# Mutating a nanobody against PqqD

The target is coenzyme PQQ synthesis protein D (PqqD) from Synechococcales. The nanobody's site spans a short strand and the neighbouring helices, with acidic residues along its edges.

Target sequence: MSFQRLMTSSTKRFKQHHHAVCTELDGEVALFQSKTCDYLVLNETGSAIWKVLKAQPTLPEICKHLQDEYEVAPDECKLSVEAWLEAALEKNVIVVVDD

Starting nanobody: QVQLVESGGGLVQAGGSLRLSCAASRRDLSFNSMAWFRQAPGKEREFVAKISILRGTTTYGDSVKGRFTISRDKGKNTVYLQMDSLKPEDTAVYYCAADDLGLTWNPSDPYIYWGQGTQVTVSS

The two are predicted to dock like this:
């Protein structure tokens, strides 16, 4: 893994893509990306991360939220959040905040 | 990729108990949901139980509620299915399944990783 790419992402902020239309069903978020016409269903954990994105957090801030709520080791949390953010960027449902 | 391996199946008399295990090859499953499904010959695959690995939240199929318990061993990427008060109707191949980081492309079938299955046979 390129640790340098992850280090630069530690200061970047992430937000929900404005074209990602969401709905909630039984505690899980479903997303429709209106520009790509892609559908996604987030599980309980992904839905929790999605909701935190309203605050436009950094990766460390997402990890802190999850560690405050759940028993997860810091390194495991960081790796899993990184993988989640990378996949969500690829699916065009989140974006990096321009600054 | 995620590789799932079930174990603990076998032959048991009605009223008996079995404990199934599902071991995952990857360590980064904290953000996944894992589930048990079963399929009897000539029948459609049936949902049995689901657990959110991070939250520990569980859901059960109606036919097994009160008799089966899904649990996790978070440190070992292993989930279990404790099956009590077994009936001949519980005879099936039992499959372990997992989603992909909670980002699934098919909302009607969120599970993309599947084990090979383990046979459970309940004799009367």
């Amino acid at each position: 893994m390129s640790f340098q790419r992850l280090m630069t992402s530690s200061t970047k902020r992430f937000k929900q893509h404005h074209h990602a239309v969401c709905t909630e069903l039984d505690g899980e978020v479903a997303l429709f990306q209106s520009k790509t016409c892609d559908y996604l269903v987030l599980n309980e954990t992904g839905s929790a991360i999605w909701k935190v994105l309203k605050a436009q957090p950094t990766l460390p801030e997402i990890c802190k939220h999850l560690q405050d709520e759940y028993e997860v080791a810091p390194d495991e949390c960081k790796l899993s959040v990184e993988a989640w953010l990378e996949a969500a960027l690829e699916k065009n449902v989140i974006v990096v905040v321009d600054d | 990729q995620v590789q799932l391996v079930e174990s603990g199946g076998g032959l048991v008399q009605a009223g008996g108990s079995l404990r199934l295990s599902c071991a995952a090859s990857r360590r980064d499953l904290s953000f996944n949901s894992m589930a048990w499904f079963r399929q009897a010959p000539g029948k459609e695959r049936e949902f049995v139980a689901k657990i959110s690995i991070l939250r520990g939240t569980t859901t059960y199929g109606d036919s097994v509620k009160g008799r089966f318990t899904i649990s996790r061993d978070k440190g070992k990427n292993t989930v279990y299915l404790q099956m009590d008060s077994l009936k001949p109707e519980d005879t099936a191949v039992y499959y372990c399944a997992a989603d992909d980081l909670g980002l699934t492309w098919n909302p009607s079938d969120p599970y993309i990783y599947w084990g090979q299955g383990t046979q459970v046979t309940v004799s009367s």

Numbering runs sequentially along each chain rather than following an antibody scheme. Nothing here is measured: every structure and every effect on binding comes from computation.

## The three CDR loops

Step 1 is L54I in CDR2, where the binder's leucine rests against target Thr45, Tyr70 and Val72. This mutation is predicted to weaken the interaction. No reliable pose emerges, so the cause is uncertain, though branching next to the backbone may fit poorly here.

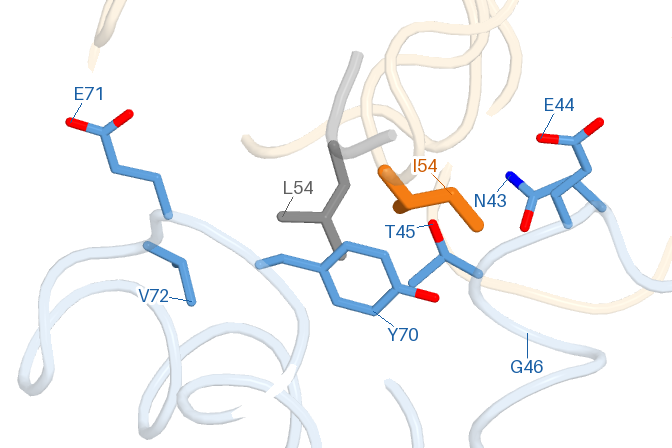
L54I overlaid on the earlier pose near target Thr45, Tyr70 and Val72, with the old side chain gray, the new one orange and target residues blue. Each close-up shows one of several predicted models, with close polar atoms joined by dashes; the text counts only contacts that most of the models share.

Step 2, N106R, replaces a CDR3 asparagine that has no steady target contact. The variant is expected to be less able to bind. Its placement is uncertain, and the contacts offer no explanation.

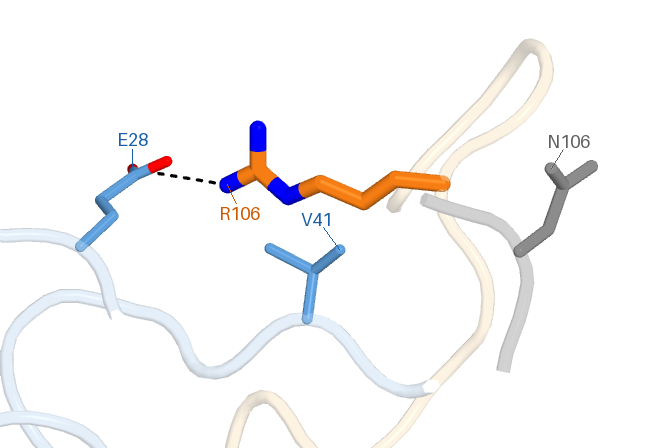
N106R near target Glu28 and Val41.

Step 3 is F31R in CDR1. The phenylalanine lies against target Thr45, Ile49, Leu66, Ser80 and Val81, and its backbone hydrogen-bonds to Asn43. Next to the starting design, the variant is predicted to bind worse. There is no dependable pose, but a charge probably suits this largely nonpolar patch badly.

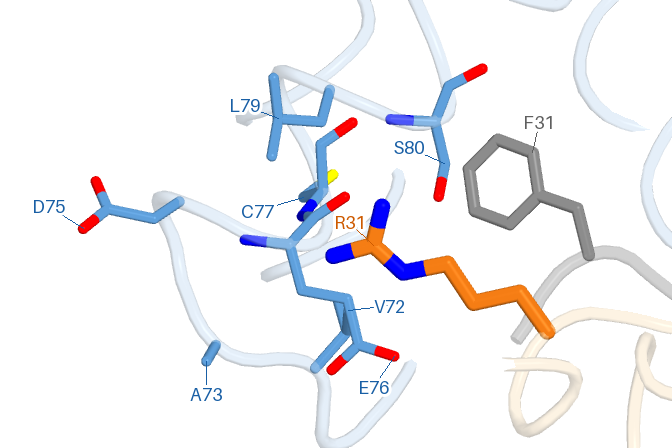
F31R overlaid on the earlier pose near target Val72, Glu76 and Ser80.

Step 4, G102P/T104A, changes two CDR3 residues whose backbones pair with target Asn43 and Val41, respectively. Predicted binding drops, and the complex cannot be placed confidently. Proline lacks a backbone NH and could disrupt that pairing, although either mutation may be responsible.

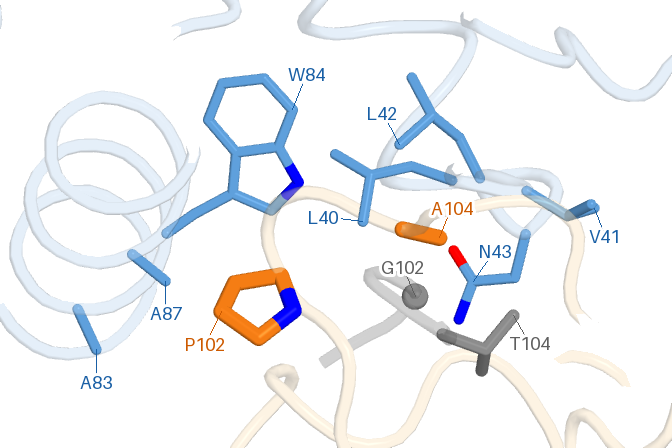
G102P/T104A overlaid on the earlier pose beside target Val41 and Asn43.

Step 5 is S52T/L54W, both in CDR2. The binder's Ser52 grazes target Glu44, while Leu54 sits on Thr45, Tyr70 and Val72. Computed binding comes out stronger than for the starting design, so both mutations carry forward.

Thr52 still only brushes target Glu44. Trp54 keeps leucine's partners, adds Leu66, Cys77 and Ser80, and hydrogen-bonds to Glu76 and the Glu71 backbone. The pose shifts, taking the binder's Phe31 off target Thr45 and Ile49. The broad indole probably covers this surface better than leucine or isoleucine, but it is not tested alone.

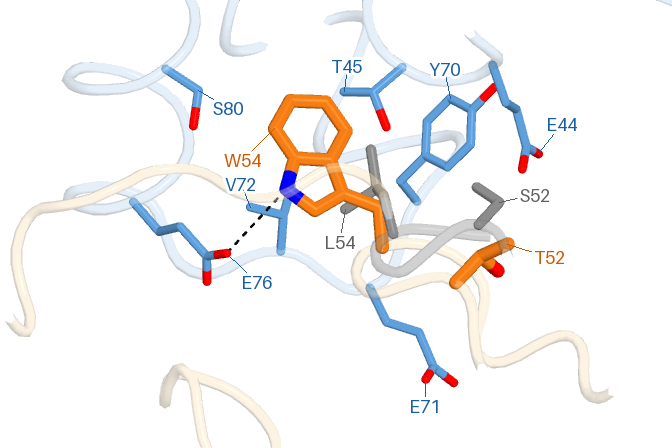
S52T/L54W with target Glu44, Thr45, Tyr70 and Val72.

## CDR3 and the surface around target Trp84

Step 6 is L101F, at a leucine that now touches target Thr45 and Ser80. The thing to know about this mutation is that it strengthens the modelled interaction, and it stays in. Phe101 keeps both contacts and reaches target Ile49 and Trp84, so the ring likely fills hydrophobic space between the helices.

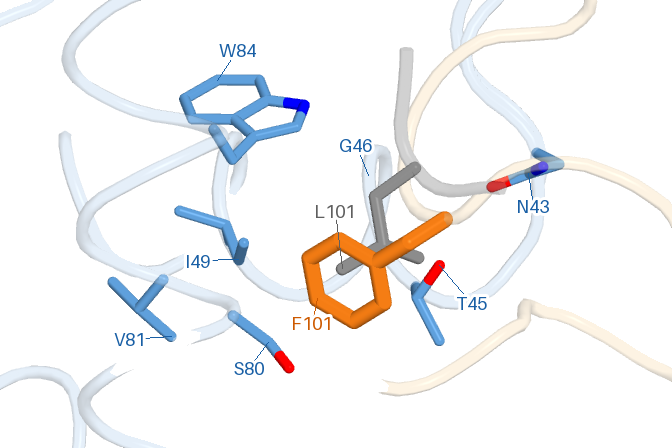
L101F among target Thr45, Ile49, Ser80 and Trp84.

Step 7, F101G/L103Y, replaces that ring along with a leucine that only skims target Val41, Leu42, Asn43 and Trp84. The variant is predicted to be far less able to bind. Gly101 hardly reaches target Ser80, and Tyr103 rests on Ala87 alone. Emptying the space between the helices is the likely cost, though tyrosine may contribute.

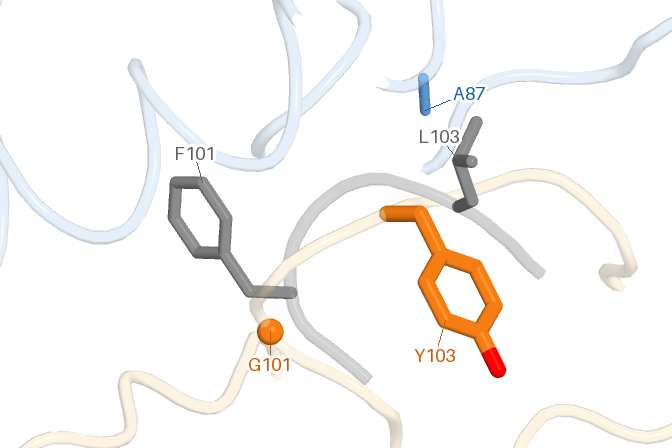
F101G/L103Y near target Ala87, with the old binder overlaid on the new pose.

Step 8 is T52S/G102Y. The binder's Thr52 lightly touches target Glu44, and the Gly102 backbone hydrogen-bonds to Asn43 and Thr45. Next to the best design so far, this variant binds far worse in the prediction. Ser52 gains a hydrogen bond to target Glu44, but Tyr102 loses glycine's bonds and lies on Ala87. The binder's Thr104 also unpairs from target Val41, suggesting that a side chain at 102 pushes CDR3 off the strand.

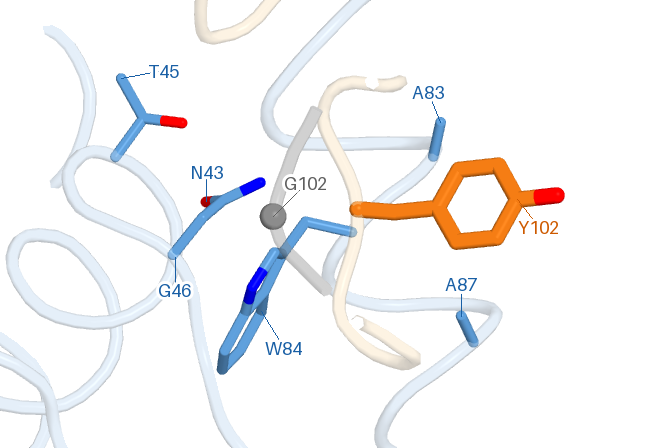
G102Y near target Asn43, Thr45 and Ala87.

Step 9, L103F, changes only the leucine that skims target Val41, Leu42, Asn43 and Trp84. Predicted binding improves, making this the best design so far. Phe103 settles against target Leu40, Leu42, Trp84 and Ala87, with a backbone hydrogen bond to Asn43. Its ring seems to bridge strand and helix more fully than leucine does.

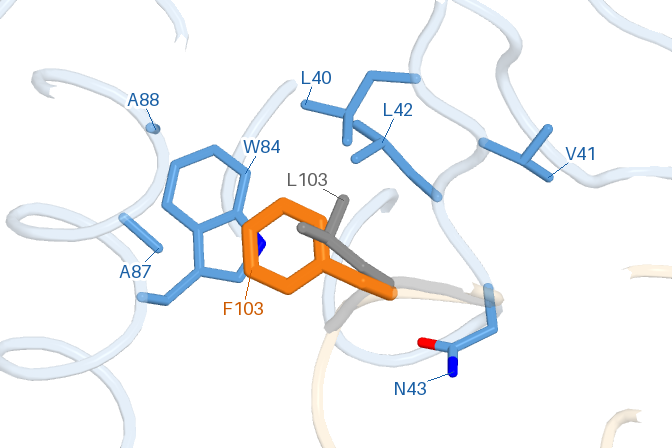
L103F among target Leu40, Leu42, Trp84 and Ala87.

Step 10, F103M, puts a flexible chain in place of that bridging ring. Computed binding comes out weaker than for the best design so far. Met103 touches target Leu40, Trp84, Ala87 and Ala88, but loses Leu42 and the Asn43 bond. Shape apparently matters as well as hydrophobicity.

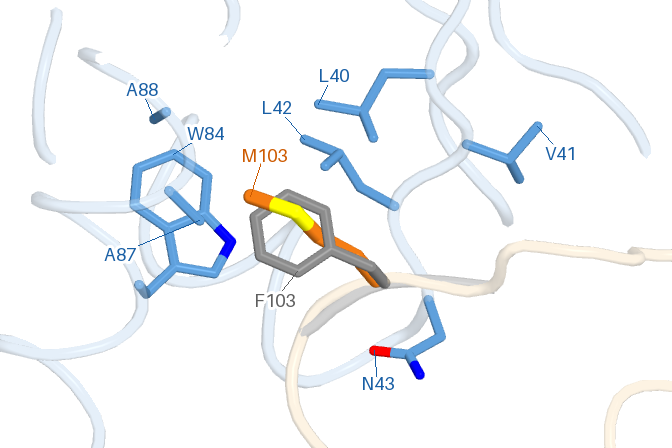
F103M with target Leu40, Leu42, Trp84 and Ala88.

## The polar rim and the target strand

Step 11 is S30A/R55K. In CDR1, Ser30 hydrogen-bonds to target Ser80; in CDR2, Arg55 leans on target Tyr70 and Glu44, forming a salt bridge with the latter. The pair leaves the predicted interaction about the same and is not kept. Ala30 barely reaches the target, and Lys55 keeps the packing without the salt bridge, so neither polar link looks essential.

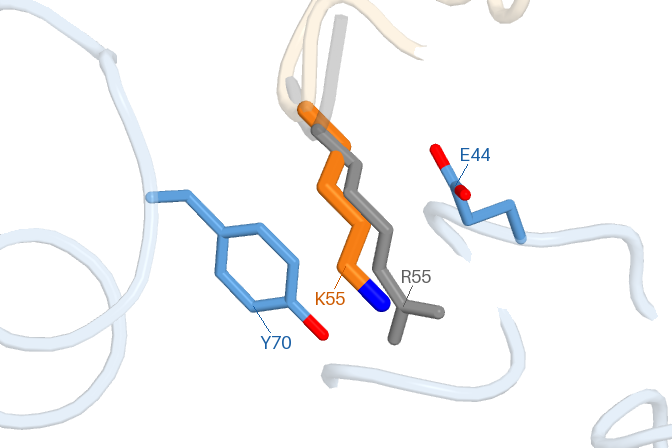
R55K beside target Glu44 and Tyr70.

Step 12 is T104Y in CDR3, where threonine touches target Val41 and pairs with its backbone. The variant is expected to be less able to bind. Yet Tyr104 keeps the pairing, adds contact with target Glu28, Leu42 and Asn43, and hydrogen-bonds to Glu28. The binder's Trp105 loses target Leu40, which may offset these gains, but the contacts don't clearly explain the result.

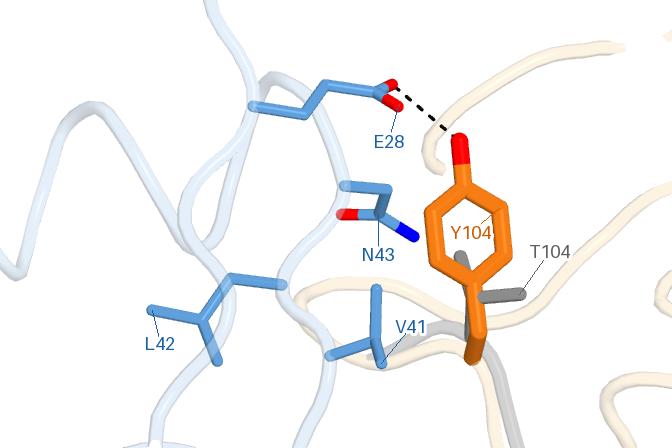
T104Y with target Glu28, Val41, Leu42 and Asn43.

Step 13, G102N/W105Y, changes the CDR3 glycine bonded to target Asn43 and Thr45, plus the tryptophan on target Leu40. Compared with the best design so far, it is predicted to bind far worse. Tyr105 keeps target Leu40 and adds Lys91, but Asn102 gives up glycine's bonds and moves to Trp84 and Ala87. The binder's Phe103 loses its Asn43 bond too. The echo of step 8 points to position 102, without isolating it.

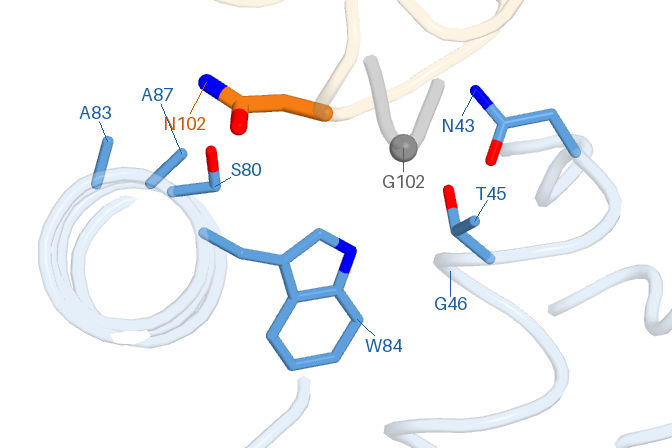
G102N near target Asn43, Thr45, Trp84 and Ala87.

Step 14 is S30L/D100H. The binder's Ser30 bonds to target Ser80, and the backbone of Asp100 in CDR3 bonds to target Asn43. Modelled binding is reduced. Leu30 lies against target Glu76 and Ser80, and His100 keeps the backbone bond. However, the binder's Phe103 loses target Trp84 and Asn43, and Trp105 leaves Leu40, so one or both mutations may unsettle CDR3.

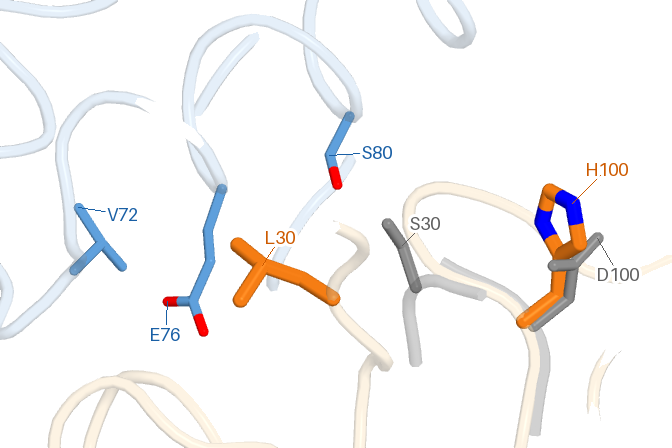
S30L/D100H, with target Val72, Glu76 and Ser80 shown.

Step 15, I53E, replaces a CDR2 isoleucine that just grazes target Glu76. Computed binding comes out about equal to the best design so far, which stays as it is. Glu53 makes no lasting contact, so its charge probably stays clear of the acidic rim.

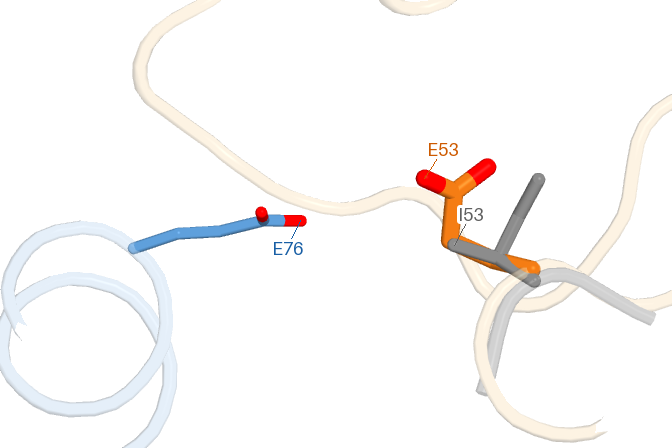
I53E near target Glu76.

Step 16 is R55S, removing the arginine that touches target Tyr70 and salt-bridges Glu44. This mutation leaves the predicted interaction essentially alone and is not adopted. Ser55 simply hydrogen-bonds to target Glu44. As in step 11, the salt bridge seems dispensable, perhaps because water competes for it.

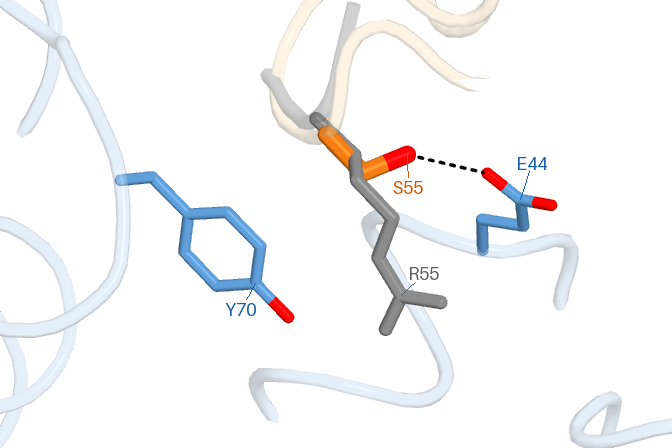
R55S beside target Glu44 and Tyr70.

Step 17, S30D/F103L, changes the serine bonded to target Ser80 and the ring lying on Leu40, Leu42, Trp84 and Ala87. The variant is predicted to be far less able to bind. Asp30 keeps the Ser80 bond but brings its negative charge close to target Glu76, while Leu103 loses Leu40 and the Asn43 bond. Step 9 already favors phenylalanine over leucine, and repulsion probably adds to the loss.

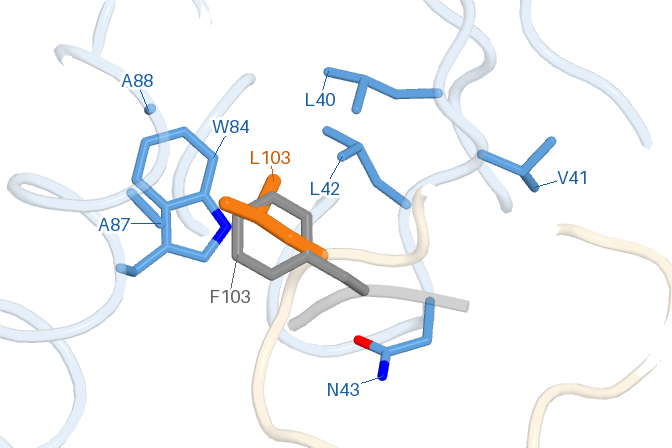
F103L among target Leu40, Leu42, Trp84 and Ala87.

## The interface as a whole

The best design overall comes from step 9 and carries S52T/L54W/L101F/L103F. It has a confidently modelled interface and is predicted to bind far better than the starting nanobody.

Final sequence: QVQLVESGGGLVQAGGSLRLSCAASRRDLSFNSMAWFRQAPGKEREFVAKITIWRGTTTYGDSVKGRFTISRDKGKNTVYLQMDSLKPEDTAVYYCAADDFGFTWNPSDPYIYWGQGTQVTVSS

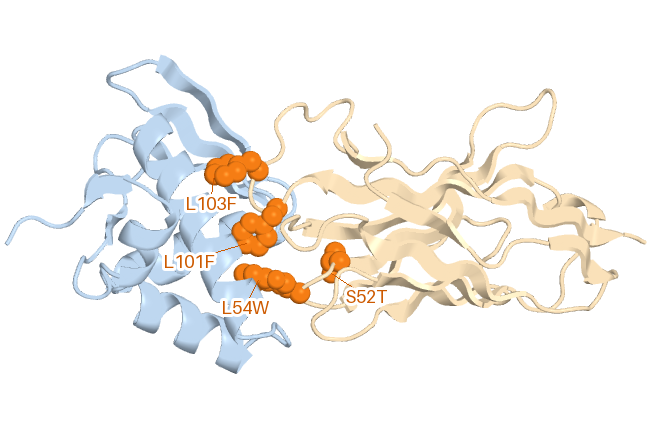
The final complex, with the target pale blue, the binder pale orange and side chains that differ from the start as orange spheres.

For this target, the predictions favor aromatic side chains at three binder positions. Trp54, introduced together with Thr52, covers target Thr45, Leu66, Tyr70 and Val72. Phe101 sits between target Ile49 and Trp84, and Phe103 spans from Leu40 and Leu42 to the Trp84 helix.

They also favor keeping the binder's Gly102 and Thr104, whose backbones pair with target Asn43 and Val41. Every variant replacing that glycine fares worse, though each carries a second mutation. Binder positions 53 and 55 look tolerant, and position 30 seems to suit a small, uncharged residue.

The predictions argue against aliphatic replacements for the ring at 103, tyrosine at 104, a negative charge beside target Glu76 and, in the starting design, isoleucine at 54 or arginine at 31 or 106.